A tyrosine marks the site on ribosome maturation factor RimP, lying in an exposed strand between a helix and a loop. The starting design, a minibinder of 65 residues, paired a strand of its own with that one. All structures and outcomes here were computed from models of the interface, and none was measured.

Target: MPATEKLSLTEQIRQLAEEVIAGTGYFLVDVEVRGHKGTRVVEVYVDATTDLGLDDLAVVSRELGFLLDVEDVVDGSYKLEVSTPGIKRPITMPQQFVKNVGRTLRVRYQLEEENDEQNVVADLAEADDDGIELEMPDGERRRVPYDAINQARIELPW

Starting binder: QLPELPPEVWDAIEEKWARFPDELRDEPDRPIAGYYRLEGLPRPWAVLFRFVDGEPEILDAEELQ

The predicted pose of the binder on its target:
């Protein structure tokens, strides 16, 4: 009997967030919960491969807030924030890589056949369901499967 | 137009806004919307908000039953 294992607060919120965005074309990047009873901050990160603006996020926040209240998930006062991921947040999902083809990334990865982890700054040349193709500064292209990526983020000029 | 809010609701909102996310200073155009569930008042309140140019704006507010 694993089917009725109790969900953590974060997992309950993640499940409700997935229900709210079902059928919208948006995808859930992450849910973070900070603070204690009466001071909780719930951060929900949503993204899309199409337009996703402030009005869309307001709809999500209203609907998720309503579900959180009806389901009595969060005890006491709380703040719910719904936003797109910031440019500084690591990229973890295939859809995020696909969206960012053409950008320069910093990627830490380790291929199974290699002994050492690599930490490179390279252009994201391609992304698909299985991995990415990086173009190094010297023009070399390298295929990296997603399970070999330890961290990836947009390389910032500052 | 913002709804008229009791002073205790405004006070609770202002306390929450003092914890403005640092990320908004670097990315003022990043869309963020939110929802406050406020307890510990004579009646609980729900307040819908968004950030415009790094500043919070109340979209709606409702006294809860």
């Amino acid at each position: 009997m694993p089917a009725t294992e109790k969900l953590s607060l974060t997992e309950q919120i993640r499940q409700l967030a997935e229900e709210v965005i079902a059928g919208t074309g948006y995808f859930l990047v992450d849910v973070e919960v900070r603070g204690h009873k009466g001071t909780r901050v719930v951060e929900v990160y949503v993204d899309a491969t199409t337009d996703l603006g402030l009005d869309d996020l307001a709809v999500v926040s209203r609907e998720l807030g309503f579900l959180l209240d009806v389901e009595d998930v969060v005890d006491g006062s709380y703040k719910l924030e719904v936003s797109t991921p910031g440019i500084k947040r690591p990229i973890t999902m295939p859809q995020q890589f696909v969206k960012n083809v053409g950008r320069t990334l910093r990627v830490r990865y380790q291929l199974e056949e290699e002994n050492d982890e690599q930490n490179v700054v390279a252009d994201l040349a391609e992304a698909d369901d299985d991995g990415i193709e990086l173009e190094m500064p010297d023009g070399e292209r390298r295929r990296v499967p997603y399970d070999a990526i330890n961290q990836a983020r947009i390389e910032l000029p500052w | 137009q913002l709804p008229e809010l009791p002073p205790e609701v405004w006070d609770a909102i202002e306390e929450k806004w003092a914890r403005f996310p640092d990320e908004l200073r670097d990315e003022p155009d990043r869309p963020i919307a939110g929802y406050y569930r406020l307890e510990g008042l004579p009646r609980p309140w729900a307040v819908l908000f968004r950030f415009v140019d790094g500043e919070p704006e109340i979209l709606d507010a409702e006294e809860l039953q």

That tyrosine was the target's Y78. Binder residues R37, Y35 and A33 made backbone hydrogen bonds to target Y78, L80 and V82, respectively. Each round mutated the parent, meaning the best design so far, and was compared with it.

## Round 1: E27R and R30H

With E27R and R30H, the binder was predicted to hold the target far more loosely. In the parent's loop, E27 had lain against target G86 and I87, hydrogen-bonding to the I87 backbone, while R30 had bonded to target S83 and the T84 backbone. The variant could not be placed reliably. Reversing a charge or shortening a donor could each have undone these bonds.

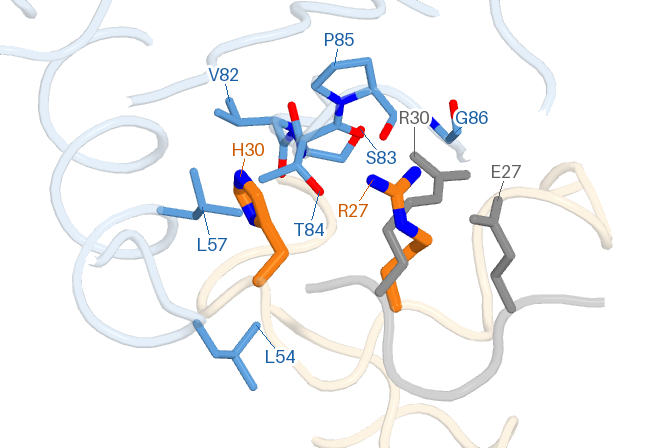
E27R and R30H on the parent's pose near target S83 to G86, with old side chains gray, new ones orange and target residues blue. Throughout, dashed lines are the polar contacts of just the one model drawn; the description keeps to bonds found in a majority of the models.

## Round 2: P21A

The P21A substitution reduced predicted affinity. P21, in the binder's second helix, had only grazed target E81, and alanine made no lasting contact. Binder F20 gained E81 and P31 gained target T84, while F49 lost target K79. These exchanges do not clearly explain the loss, though proline's rigidity may have helped shape the binder.

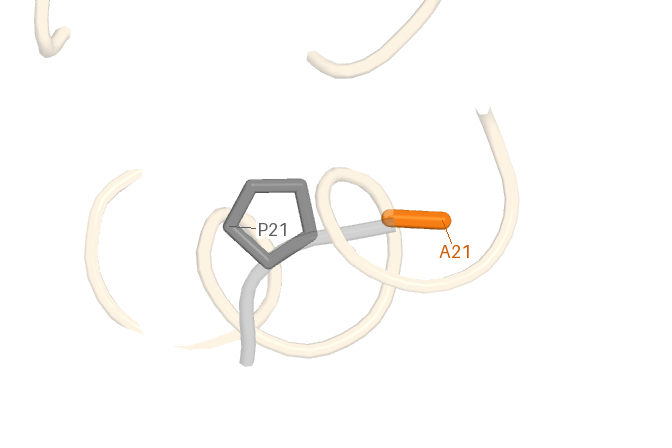
P21A, with the parent laid onto the new pose and no target residue near enough to draw.

## Round 3: A33D

The computed call for A33D was a large loss. On the binder's pairing strand, A33 had bonded to target V82 while its methyl group rested against L57 and A58. No dependable pose emerged with aspartate, probably because a carboxylate is costly to strip of water beside such nonpolar neighbours.

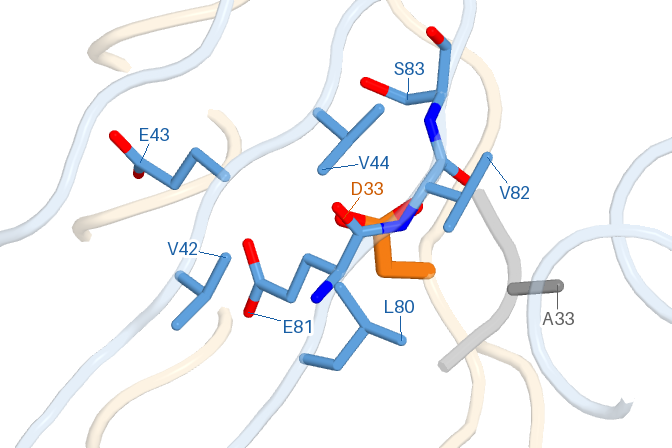
A33D on the parent's pose, with target V42 to V44 and L80 to S83.

## Round 4: I32N

I32N, one position earlier on that strand, strongly disfavored binding in the model. Binder I32 had leaned on target S83, and the variant's placement was uncertain. Isoleucine branches at its beta carbon and suits strands, whereas asparagine suits them poorly, so local shape may have mattered more than the contact.

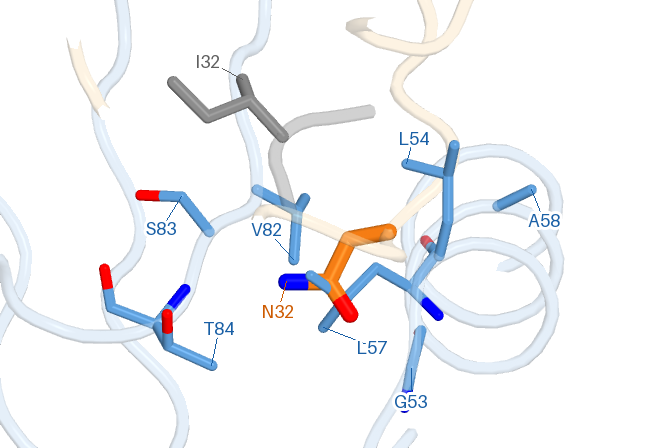
I32N on the parent's pose, with target L54, L57, A58 and V82 to T84.

## Round 5: D26W

The D26W variant was expected to associate far less readily than its parent. D26, in the binder's second helix, had formed a salt bridge with target K88. Tryptophan cannot pair charges with a lysine and needs much more room, either of which could explain why no convincing complex was found.

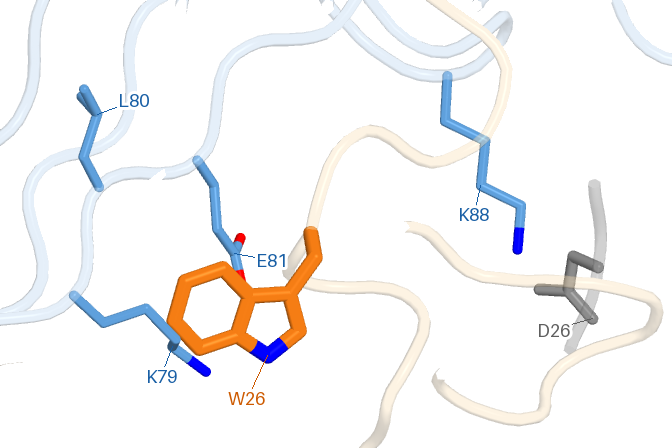
D26W on the parent's pose, with target K79 to E81 and K88.

## Round 6: F49M

All told, the F49M variant was predicted to bind much more weakly. F49, on the binder's second strand, had touched target K79, and with methionine the pose became unreliable. That contact alone hardly explains so large an effect. The rigid ring may also have braced the binder's fold.

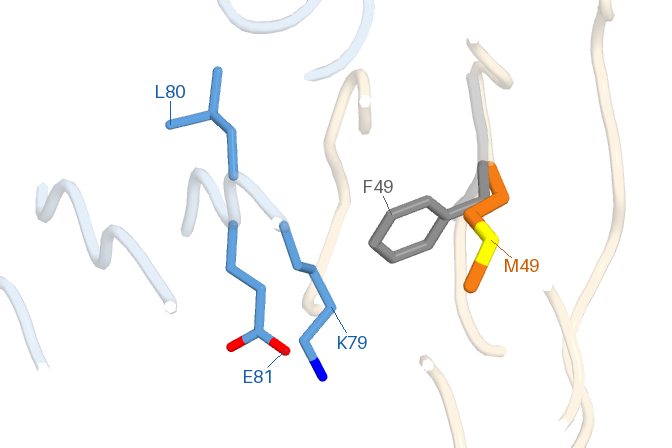
F49M on the parent's pose, with target K79, L80 and E81.

## Round 7: D26G and E27M

Together, D26G and E27M made the modelled binding far looser. The variant, which had no trustworthy pose, lacked both the acid that paired with target K88 and the one that bonded to the I87 backbone. The mutations could not be separated, but the result fitted rounds 1 and 5 in suggesting that this target loop prefers acidic partners.

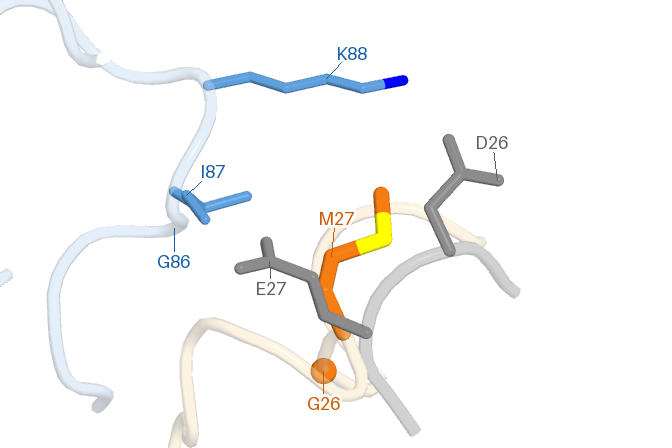
D26G and E27M on the parent's pose, with target G86, I87 and K88.

## Round 8: A33R

The A33R substitution sharply reduced predicted affinity. Where the binder's alanine had fitted against target L57 and A58, arginine left the docking unresolved. Since aspartate had fared similarly, the likely problem was putting a larger, charged group of either sign into a snug nonpolar spot.

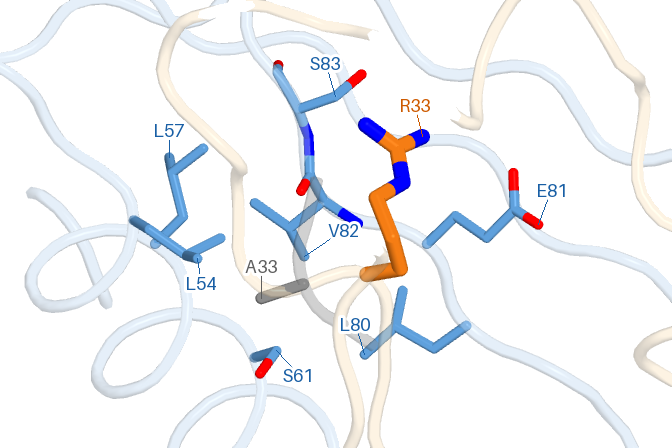
A33R on the parent's pose, with target L54, L57, S61 and L80 to S83.

## Round 9: F20N and R50G

The computed call for F20N with R50G was a gain, and this variant became the parent. Binder position 20, in a loop, had no persistent target contact before or after. On the second strand, R50 had lain against target L54 and formed a salt bridge with D55, whereas glycine merely brushed L54.

The contacts do not explain the gain, and neither mutation was tested alone. The salt bridge to D55 was, however, dispensable in this combination.

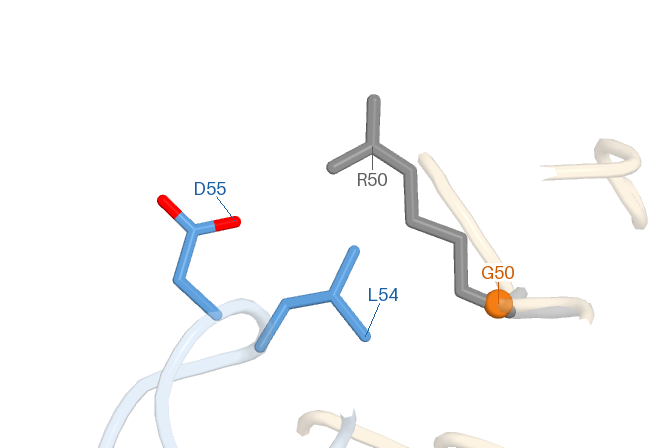
R50G, with target L54 and D55.

## Round 10: A33G and Y36R

A33G and Y36R, both on the pairing strand, heavily disfavored predicted binding, and no reliable pose remained. Glycine removed the methyl that had met target L57 and A58, and may have loosened the strand. Arginine replaced a ring that had rested on target K79, possibly setting like charges together. Either could have been responsible.

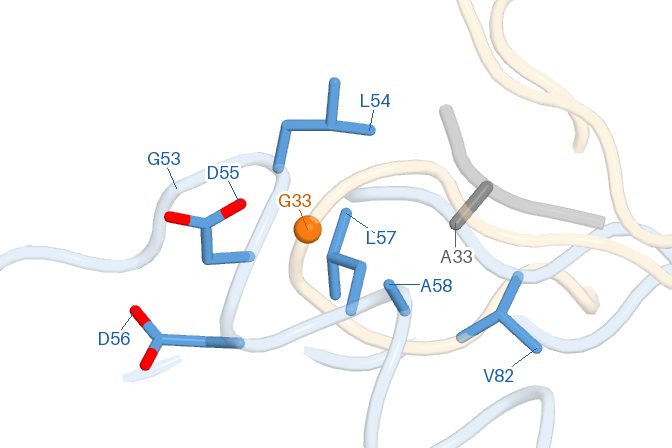
A33G on the parent's pose, with target G53 to A58 and V82.

## Round 11: Y36E and E39D

The variant with Y36E and E39D was expected to associate less readily than the parent. Binder E36 still touched target K79, as tyrosine had, but formed no salt bridge. In the following loop, E39 had contacted target G76 and S77 and bonded to S77 through its backbone, while D39 only skimmed S77. The loss could have come from the missing ring, the shorter acid or both.

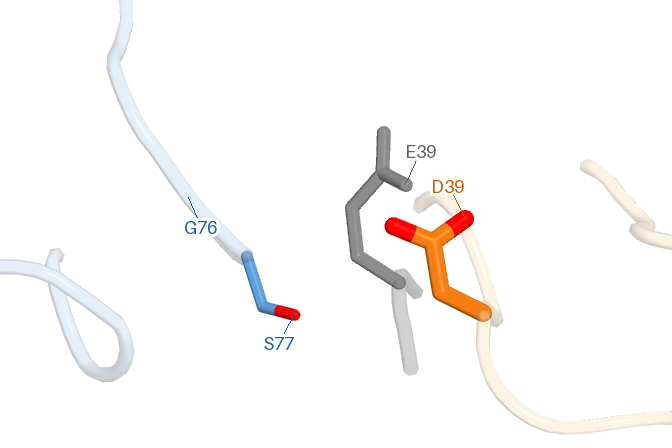
E39D, with target G76 and S77.

## Round 12: G34A

Overall, the G34A variant was predicted to bind far more strongly. It became the parent, retaining F20N and R50G. G34, in the middle of the binder's pairing strand, had made a backbone hydrogen bond to target S61. Alanine sat only lightly against S61, L80 and E81, but the whole pose shifted.

The binder's first helix gained contacts, with A12 against target K79, E15 in a salt bridge with K79, and K16 against E81. Binder P31 lost target G53 and L57, and E39 lost G76. The methyl group probably acted indirectly, stiffening the strand or adjusting its seating so that the helix could reach the target's charges.

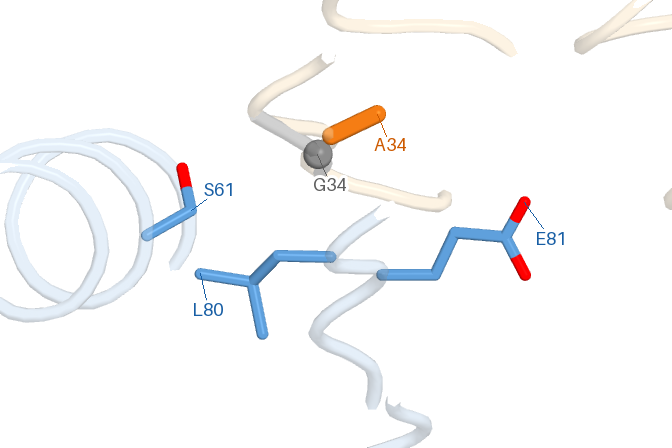
G34A, with target S61, L80 and E81.

## Round 13: A33W and R37L

With A33W and R37L, predicted binding was far looser. Binder W33 kept alanine's contacts with target L57 and V82, and added A58 and a hydrogen bond to the L54 backbone. L37 remained paired with target Y78 but lost arginine's salt bridge to D69 and its bonds to the V74 and G76 backbones. Binder R19 also met target R34, a like charge.

Losing the arginine's polar network is a plausible cause, although tryptophan's bulk may have contributed despite its added contacts.

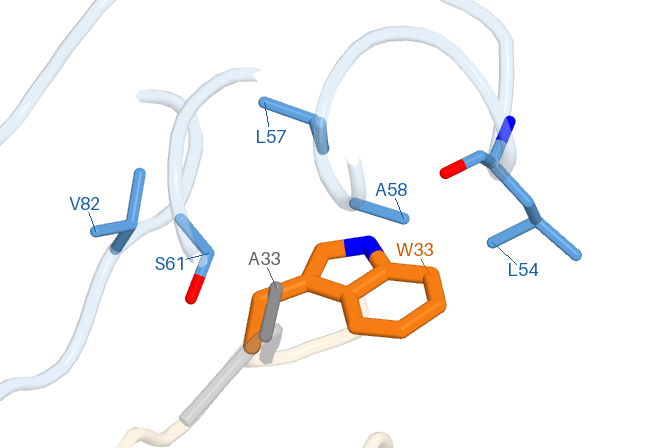
A33W, with target L54, L57, A58, S61 and V82.

## Round 14: E27D and E39D

The E27D and E39D substitutions together reduced computed affinity. Binder D27 lost glutamate's hold on target G86 and I87, while D39 kept the backbone bond to S77. The pose shifted, moving binder K16 toward target T39 and S77 and bonding W17 to the T39 backbone. The contacts of A12 and E15 with target K79, and of K16 with E81, disappeared. Position 27 may need reach as well as charge, though E39D could have shared the blame.

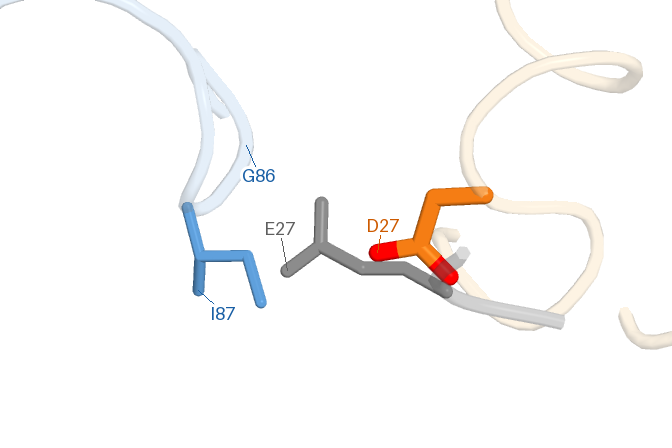
E27D, with target G86 and I87.

## Round 15: R19V

The predicted call for R19V was a loss. In the parent, R19 had reached from the binder's first helix across target V41 to form salt bridges with E43 and E81. Valine, short and uncharged, made no lasting contact. The pose shifted, with the same gains and losses for that helix as in round 14, suggesting that arginine had helped anchor it.

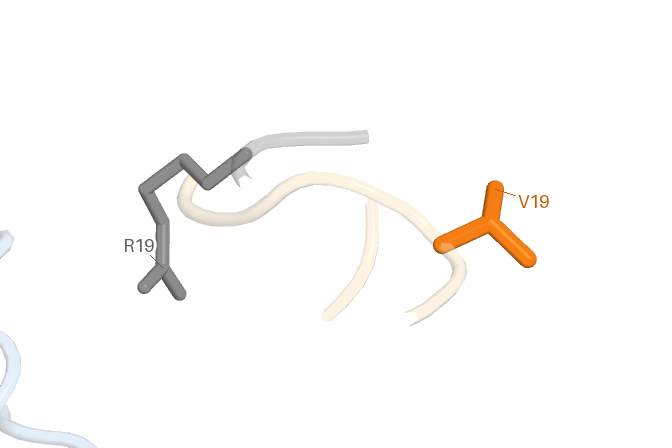
R19V, with the parent laid onto the new pose and no target residue near enough to draw.

## Round 16: Y35E

Y35E, on the pairing strand, disfavored binding in the model. The binder's tyrosine had nestled among target G65, D69, Y78 and L80, hydrogen-bonding to D69. Glutamate kept the backbone pairing with L80 but turned to bond with S61 and form a salt bridge with R62. Binder P31 and R37 gained contacts, while R19 lost its bridge to target E81. The new polar bonds apparently could not replace a ring filling the space between target helix and strand.

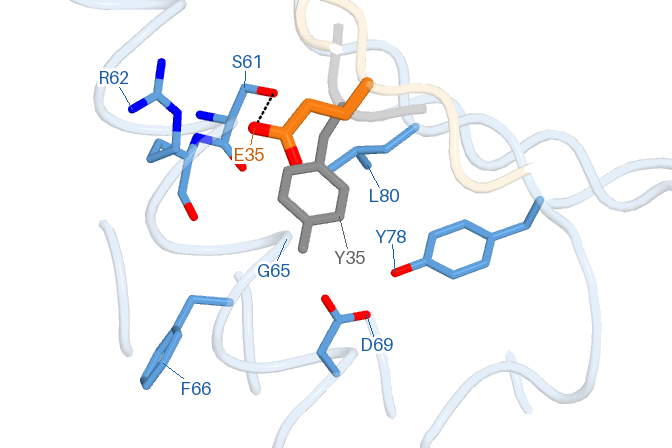
Y35E, with target S61, R62, G65, F66, D69, Y78 and L80.

## Round 17: A12H and I32L

Taken together, A12H and I32L were predicted to weaken binding greatly. Binder A12 had touched target K79, whereas H12 hydrogen-bonded to E81. I32 had rested against E81, whereas L32 only grazed S83. The salt bridges from binder E15 to K79 and R19 to E81 were lost, as was R37's close fit against target D69. Histidine may have crowded the helix, or leucine may have missed the beta branching that asparagine also lacked.

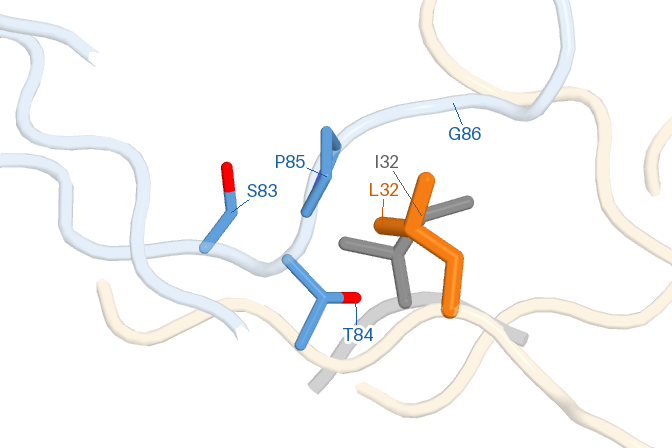
I32L, with the parent laid onto the new pose beside target S83 to G86.

## What the predictions favor

The best design came from round 12 and carried F20N, G34A and R50G. It was predicted to bind far better than the start, with a confidently modelled interface.

Final binder: QLPELPPEVWDAIEEKWARNPDELRDEPDRPIAAYYRLEGLPRPWAVLFGFVDGEPEILDAEELQ

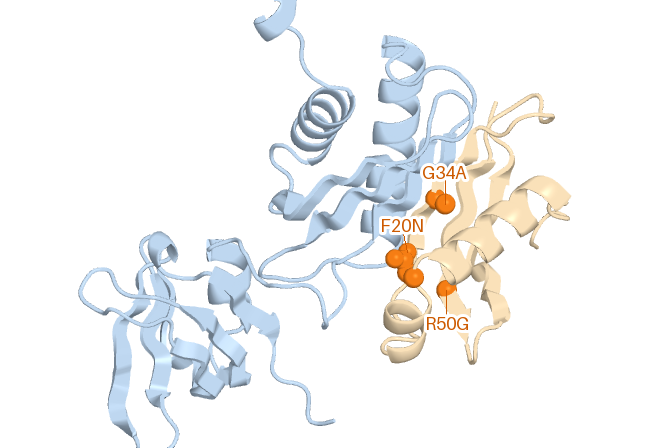
The final complex, with the target pale blue, the binder pale orange and side chains that differ from the start as orange spheres.

The predictions favor a binder strand paired with target Y78, L80 and V82. Along it, they prefer isoleucine at binder position 32, alanine at 33 beside target L57, alanine over glycine at 34, and tyrosine at 35 between the target's helix and strand. Y36 against target K79 and R37 against D69 also appear useful, though they were only changed alongside other residues.

Around that strand, the models favor complementary charges with enough reach: binder E15 for target K79, K16 and R19 for E43 and E81, and D26 for K88. Binder E27 and R30 supply hydrogen bonds to the target stretch from S83 to I87. Away from the main contacts, P21 and F49 are best kept.

The predictions argue against charge at binder position 33, asparagine at 32, an acid in place of Y35, and removing the charges at 19 or 26. They also caution against trading an established contact for a new salt bridge or hydrogen bond, since several variants gained such bonds and were still predicted to bind more weakly.